Biochemist: The target is PqqD, a pyrroloquinoline quinone biosynthesis protein from Actinomycetes. Its sequence is: MNTGHRVPRRVLGVRVRRVSGDLVIGIDTDALELTDVARLIYESADGRNRVADIVDIVAAAYDADPAEVSVDVREFLDDLAGRGVVEWAVEEPFR

The starting binder is an antibody Fv: VH: QVQLVQSGAEVKKPGASVKVSCKASGYWFKLSEINWMRQAPGQGLEWMGWIKVHDGKTTYADKFQGRVTFTLDTSISTAYMELSRLRSDDTAVYYCARARFGGVNAGGLLDIWGQGTLVTVSS VL: DVVMTQSPLSLPVTLGQPASISCRSSQSLLQEPSNTRLHWYLQKPGQSPQLLIYLVSNRASGVPDRFSGSGSGTDFTLKISRVEAEDVGVYYCMQILEEPYTFGQGTKLEIK

Structure prediction before any mutation:
Amino acid sequence: MNTGHRVPRRVLGVRVRRVSGDLVIGIDTDALELTDVARLIYESADGRNRVADIVDIVAAAYDADPAEVSVDVREFLDDLAGRGVVEWAVEEPFR
Amino acid sequence: QVQLVQSGAEVKKPGASVKVSCKASGYWFKLSEINWMRQAPGQGLEWMGWIKVHDGKTTYADKFQGRVTFTLDTSISTAYMELSRLRSDDTAVYYCARARFGGVNAGGLLDIWGQGTLVTVSS
Amino acid sequence: DVVMTQSPLSLPVTLGQPASISCRSSQSLLQEPSNTRLHWYLQKPGQSPQLLIYLVSNRASGVPDRFSGSGSGTDFTLKISRVEAEDVGVYYCMQILEEPYTFGQGTKLEIK
């Protein structure tokens, strides 16, 4: 499904700590550990980048074709949203 | 579909080396870690180490340090494991398996495994 | 190294009956604040291992709900509420808290 126009935003009030270069995100009584690509995707969810922009960011950082990484990035953002650490903002009408 | 396909069975003499290939398809190879395990006949599983596809960084279990090397050819989405100075107790089925996203939801989460490669070491 | 100990090593079960497999670690697998680094794999006869349960209690995609995992700290259990013929194989617990990652010895489930 084409969801590249959606804008993900990190949820306010989620506890985030940096541990040895990784992120540890508190979720109720659980924690989510983000490294490498996962950290980059989460950090790029700033309420301004569209999913397509995040795909481009990841592709550039890892010298890959955006089309090749698109499914994986979308799937991960959906997982983060389902966990309550990312939420979906209203898409910008002129982007 | 997502899959890992390994090279065929090998028979080697003590002292030789073996190189097993593991070809990925159906996903973006660079977003994964490839872990290597082995299983001697009738025995359990043993972790050998991993290689991060995006930067080629490796970790080897201490038992294999100095004898095992993991490499990549990203142009054909393939990982390799080479084990040198083979002994008869290296006879095993060798598996590759992927961990997606390098630690999201738990590093070492091996969701797709190759079919295994039997390596027999005999004189 | 973290040592993983499974019991029983051999588990004959009557078709349709429940089964339970224990896995004990030599140290706590809890990684702060509440992520417990324990997975379960099933290796059916003649096949590669397949992921069954991750992080103690989460079923992998396509795994039937008759499989459940539980436990904390050093003691973990895999349960099958009603064993079917297709459940035959060797079950492994695996810790991913510390490298080298280690597996239990395996529990061979058979229909008797």

What is the site like?

Structural biologist: Its helices present hydrophobic residues such as Val37, Tyr62 and Phe76 beside a strand, amid acids including Glu33, Asp36 and Asp72. Target residues have no prefix, while H: and L: mark the binder's heavy and light chains, each numbered sequentially. All structures and binding outcomes here are predicted, not measured.

Biochemist: Does H:Gly102 to Asp reduce the binder's hold on the target?

Structural biologist: Yes, the predicted hold is reduced. This CDR-H3 glycine only grazes Thr35 and Asp36, and the aspartate cannot be placed reliably. Another negative charge may be unwelcome on so acidic a surface. The start remains the running best.

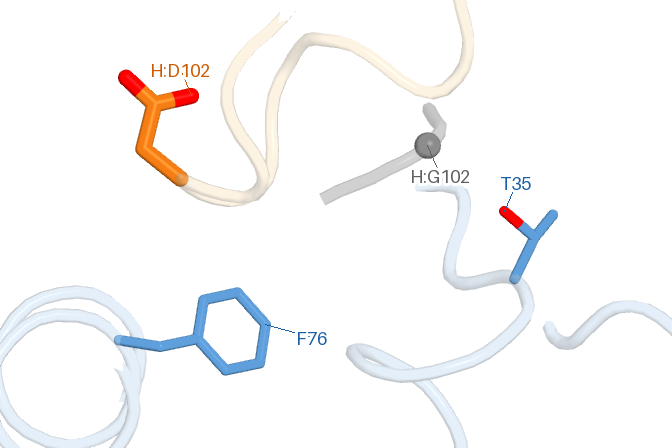
H:Gly102 to Asp, overlaid on the earlier pose, with the old residue gray, the new orange, and target Thr35 and Phe76 blue. Only one of the repeated predictions is pictured each time, with dashes for its possible hydrogen bonds; the text goes by what most predictions agree on, which may be fewer bonds.

Biochemist: Might the candidate with H:Gly102 to Gln and H:Gly103 to Glu bind more poorly?

Structural biologist: No, predicted binding is similar. Both glycines make only marginal contact. H:Gln102 just brushes Phe76, while H:Gly103, near Glu33 and Thr35, becomes an acid close to the like-charged Asp79. Neither adds an evident anchor, and neither is kept.

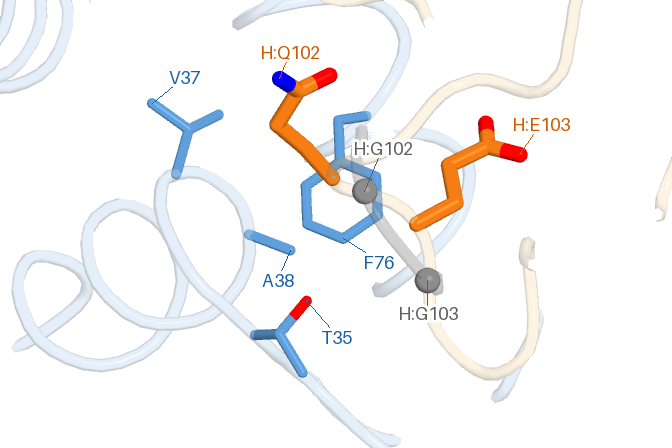
H:Gly102 to Gln and H:Gly103 to Glu, with target Thr35, Val37, Ala38 and Phe76.

Biochemist: Would ordering H:Gly102 to Asn give me a better binder?

Structural biologist: No, an equivalent one is predicted, so glycine stays. Its pose is too uncertain to say what replaces the faint contact with Thr35 and Asp36. Since asparagine resembles aspartate but is neutral, the comparison suggests that charge is aspartate's problem.

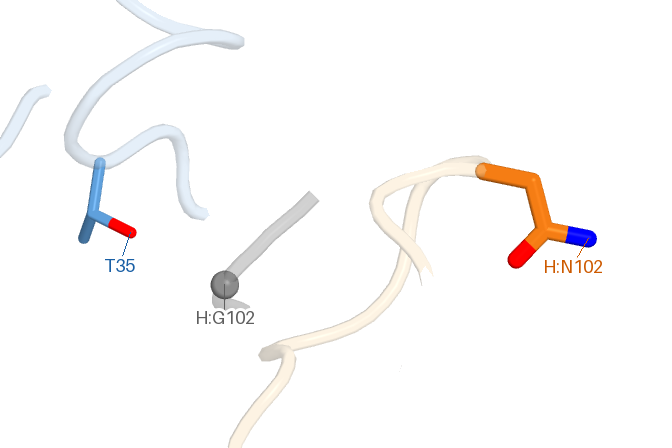
H:Gly102 to Asn, overlaid on the earlier pose beside target Thr35.

Biochemist: Does H:Leu31 to Ile with H:Arg100 to Glu loosen the hold?

Structural biologist: Yes, the modelled hold is weaker, and both are dropped. H:Leu31 in CDR-H1 rests against Val37 and Asp72, and H:Arg100 in CDR-H3 forms a salt bridge with Glu75. Reversing that charge could turn attraction into repulsion, but with paired substitutions and no dependable pose, the cause stays open.

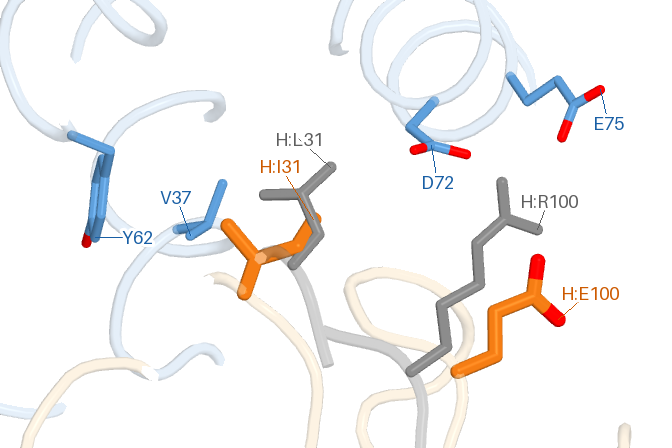
H:Leu31 to Ile and H:Arg100 to Glu, with target Val37, Tyr62, Asp72 and Glu75.

Biochemist: Should I expect poorer binding from H:Val104 to Ala with L:Arg37 to Gly?

Structural biologist: Yes, poorer binding is expected, so the start stands. H:Val104 in CDR-H3 lies against Ala38 and Phe76, and L:Arg37 in CDR-L1 pairs with Glu33. The new arrangement is uncertain, but alanine offers less hydrophobic surface and glycine cannot form that salt bridge. Either loss could matter.

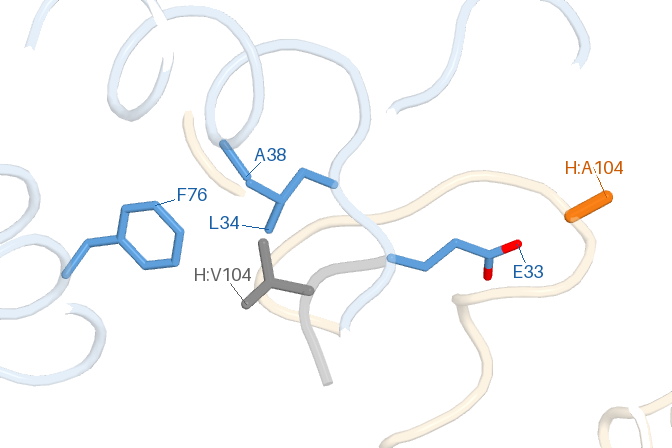
H:Val104 to Ala, overlaid on the earlier pose, with target Glu33, Leu34, Ala38 and Phe76.

Biochemist: Would H:Phe101 to Leu with H:Gly102 to Ile give me a better binder?

Structural biologist: Yes, a better one is predicted, and it becomes the running best. H:Phe101 covers Asp72 and Phe76, whereas the leucine sits against Asp36. H:Ile102 takes over the vacated patch and also reaches Val37 and Ile41, plausibly a good match for its nonpolar side chain. H:Val104 gains Arg83 and H:Asn105 hydrogen-bonds to the Glu33 backbone, although the H:Arg100 salt bridge disappears. This comparison cannot divide credit between the substitutions.

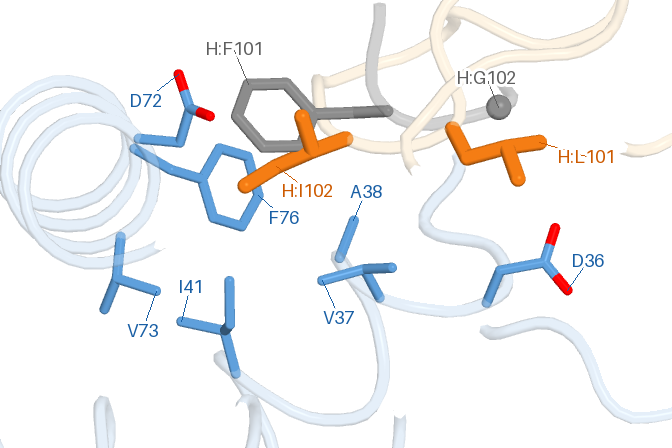
H:Phe101 to Leu and H:Gly102 to Ile, with target Asp36, Val37, Ile41, Asp72 and Phe76.

Biochemist: On that background, does H:Trp28 to Thr reduce the hold?

Structural biologist: No, the predicted hold becomes far firmer, and threonine is carried forward. The CDR-H1 tryptophan lies across Ala64, Glu68 and Val69, while threonine hydrogen-bonds to Asp72. H:Lys30 now meets Ala64, and H:Leu31 gains Tyr62 and Val69. Removing the bulky ring may let its neighbours settle against the target.

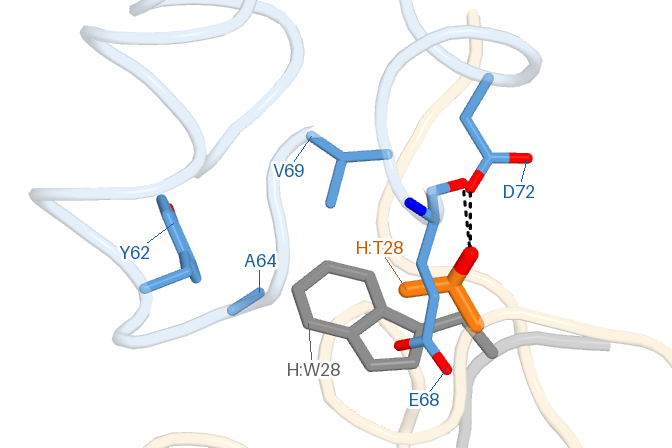
H:Trp28 to Thr, with target Tyr62, Ala64, Glu68, Val69 and Asp72.

Biochemist: Might the L:Glu32 to Asp candidate bind more poorly?

Structural biologist: No, similar binding is expected. Either acid at this CDR-L1 position forms a salt bridge with Arg17, so the shorter reach appears sufficient. The running best keeps glutamate.

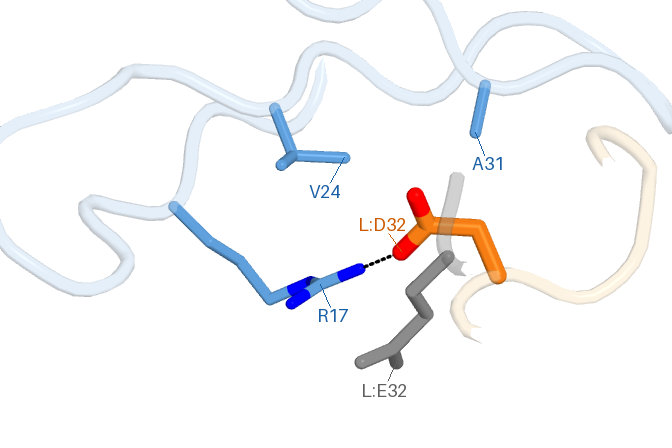
L:Glu32 to Asp, with target Arg17, Val24 and Ala31.

Biochemist: Would ordering H:Leu101 to Phe improve on what I have now?

Structural biologist: No, it gives a far worse predicted binder, so leucine stays. The ring retains Asp36 and adds Val37 and Tyr62, but H:Leu31 loses Val69 and Asp72. With H:Ile102 occupying its former patch, phenylalanine may crowd CDR-H1. A residue can gain contacts while the interface suffers.

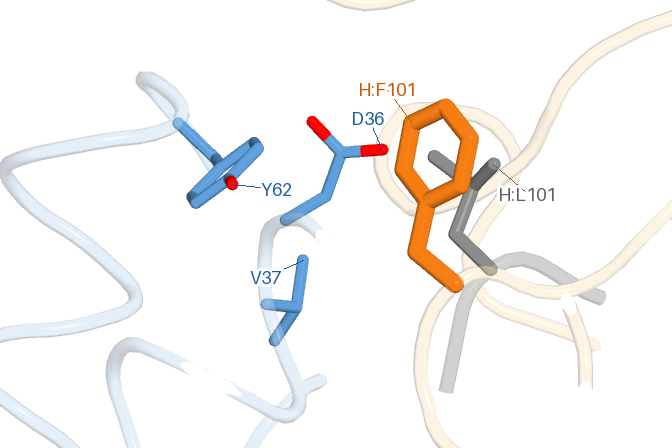
H:Leu101 to Phe, with target Asp36, Val37 and Tyr62.

Biochemist: Does H:Ile102 to Arg weaken the hold?

Structural biologist: Yes, the computed hold is reduced, and isoleucine is retained. Arginine forms salt bridges with Asp72 and Glu75 but gives up packing against Val37, Ile41 and Phe76, and H:Leu31 loses Val69. Covering this hydrophobic patch seems worth more than pairing with the acids around it.

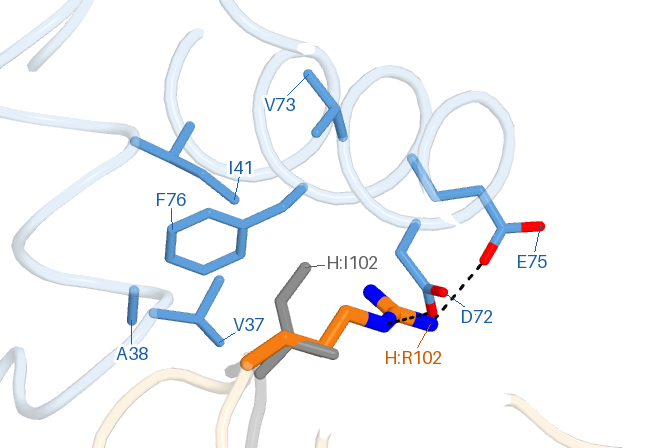
H:Ile102 to Arg, with target Val37, Ile41, Asp72, Glu75 and Phe76.

Biochemist: Might H:Leu31 to Ile with H:Leu101 to Asp bind more poorly?

Structural biologist: Yes, poorer binding is expected, and neither is adopted. H:Ile31 keeps Val69 but trades Tyr62 and Asp72 for Val37. H:Asp101 leaves Asp36, touches Val37 and makes a backbone hydrogen bond with Ala38. H:Asn105 gains packing against Glu33, while H:Lys30 loses Ala64. Altered CDR-H1 packing or an acid near Asp36 could be responsible.

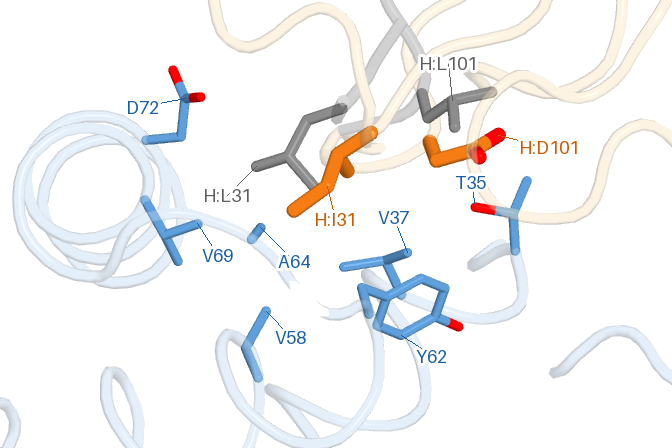
H:Leu31 to Ile and H:Leu101 to Asp, with target Val37, Tyr62, Ala64, Val69 and Asp72.

Biochemist: Would L:Pro33 to Gly give me a better binder?

Structural biologist: Yes, the prediction is a better binder, making this the running best. The CDR-L1 proline rests on Val24 and Ala31, whereas glycine only skims Arg17, Val19 and Val24. Those contacts don't explain the gain, though a freer backbone might help the loop fit.

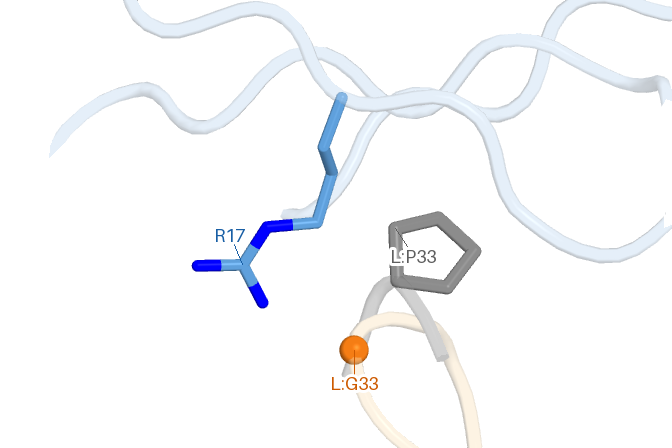
L:Pro33 to Gly near target Arg17, with the old binder overlaid on the new pose.

Biochemist: Does H:Leu101 to Val reduce the hold?

Structural biologist: Yes, the predicted hold is weaker, so leucine remains. In the running best it packs against Asp36, and its backbone hydrogen-bonds to those of Val37 and Ala38. Valine merely packs against Val37. Its shorter side chain, branching next to the backbone, may disfavor that bonding geometry.

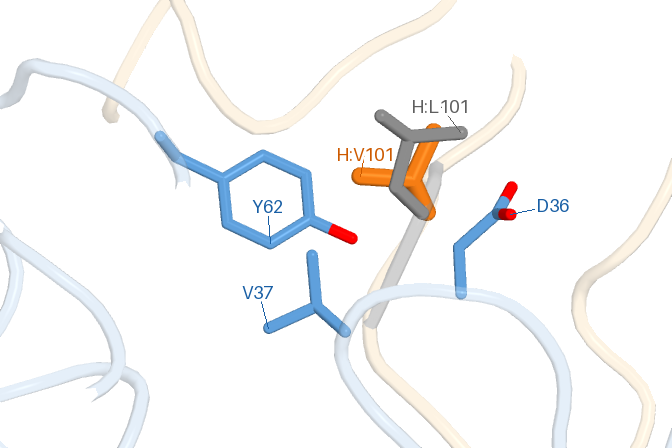
H:Leu101 to Val, with target Asp36, Val37 and Tyr62.

Biochemist: Is the H:Leu31 to Phe candidate expected to bind more poorly?

Structural biologist: No, predicted binding is similar, and the running best is unchanged. Phenylalanine keeps Tyr62, Val69 and Asp72 and adds Val37 and Val58. H:Lys30 gains a hydrogen bond to the Tyr62 backbone but loses its packing and salt bridge with Asp63, and H:Thr28 loses Glu68. The gains and losses may cancel.

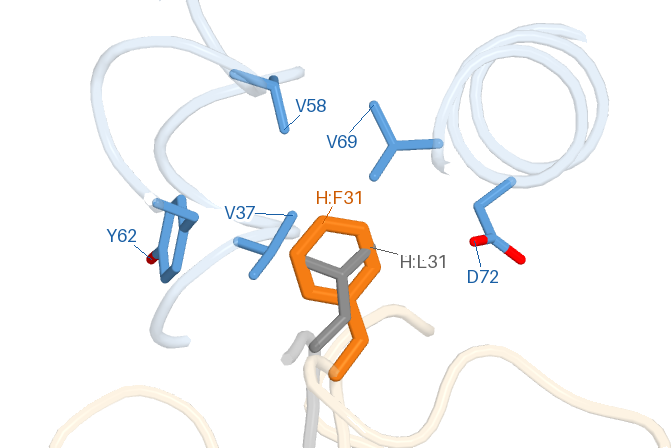
H:Leu31 to Phe, with target Val37, Val58, Tyr62, Val69 and Asp72.

Biochemist: Would ordering H:Val104 to Ser give me a better binder?

Structural biologist: No, a far worse one is predicted, so valine stays. It contacts Leu32, Phe76 and Arg83, of which serine keeps only Leu32. H:Asn105 picks up Leu32, while H:Lys30 loses packing against Asp63. A small polar side chain probably covers this largely nonpolar surface poorly.

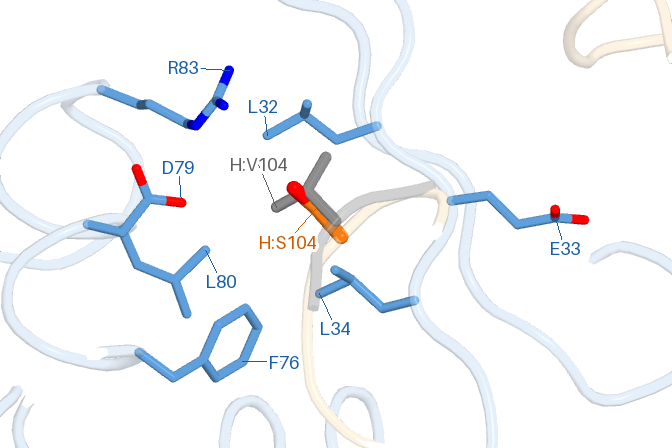
H:Val104 to Ser, with target Leu32, Leu34, Phe76, Leu80 and Arg83.

Biochemist: Which candidate is best overall?

Structural biologist: The one combining H:Trp28 to Thr, H:Phe101 to Leu, H:Gly102 to Ile and L:Pro33 to Gly. It is predicted to bind far better than the start, with a confidently modelled interface. Its sequence is: VH: QVQLVQSGAEVKKPGASVKVSCKASGYTFKLSEINWMRQAPGQGLEWMGWIKVHDGKTTYADKFQGRVTFTLDTSISTAYMELSRLRSDDTAVYYCARARLIGVNAGGLLDIWGQGTLVTVSS VL: DVVMTQSPLSLPVTLGQPASISCRSSQSLLQEGSNTRLHWYLQKPGQSPQLLIYLVSNRASGVPDRFSGSGSGTDFTLKISRVEAEDVGVYYCMQILEEPYTFGQGTKLEIK

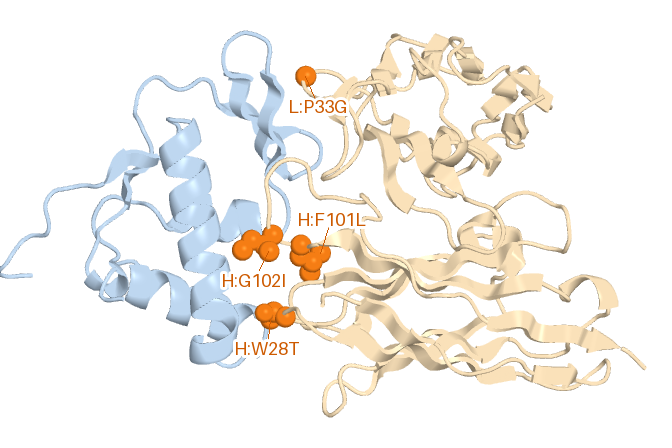
The final complex, with the target pale blue, the binder pale orange and side chains that differ from the start as orange spheres.

Biochemist: What does this target want from a binder?

Structural biologist: The predictions favor aliphatic side chains in CDR-H3: H:Ile102 over Val37, Ile41 and Phe76, H:Val104 against Leu32, Phe76 and Arg83, and H:Leu101 on Asp36 with its backbone bonded to Val37 and Ala38. In CDR-H1 they favor a small hydrogen-bonding H:Thr28 beside H:Leu31, where phenylalanine is also tolerated. In CDR-L1 they prefer L:Gly33 to proline, for unclear reasons.

Around that core, H:Lys30, H:Lys52 and L:Arg37 pair with Asp63, Asp36 and Glu33 respectively, H:His54 rests on Tyr62, and H:Asn105 and L:Asn35 bond to the strand's backbone, though no candidate isolates their contributions.

On the heavy chain, the predictions argue against tryptophan at 28, phenylalanine or valine at 101, either charge at 102, and serine at 104. Acidic as this site is, they favor well-fitted nonpolar side chains at its center, with positive charges around the rim.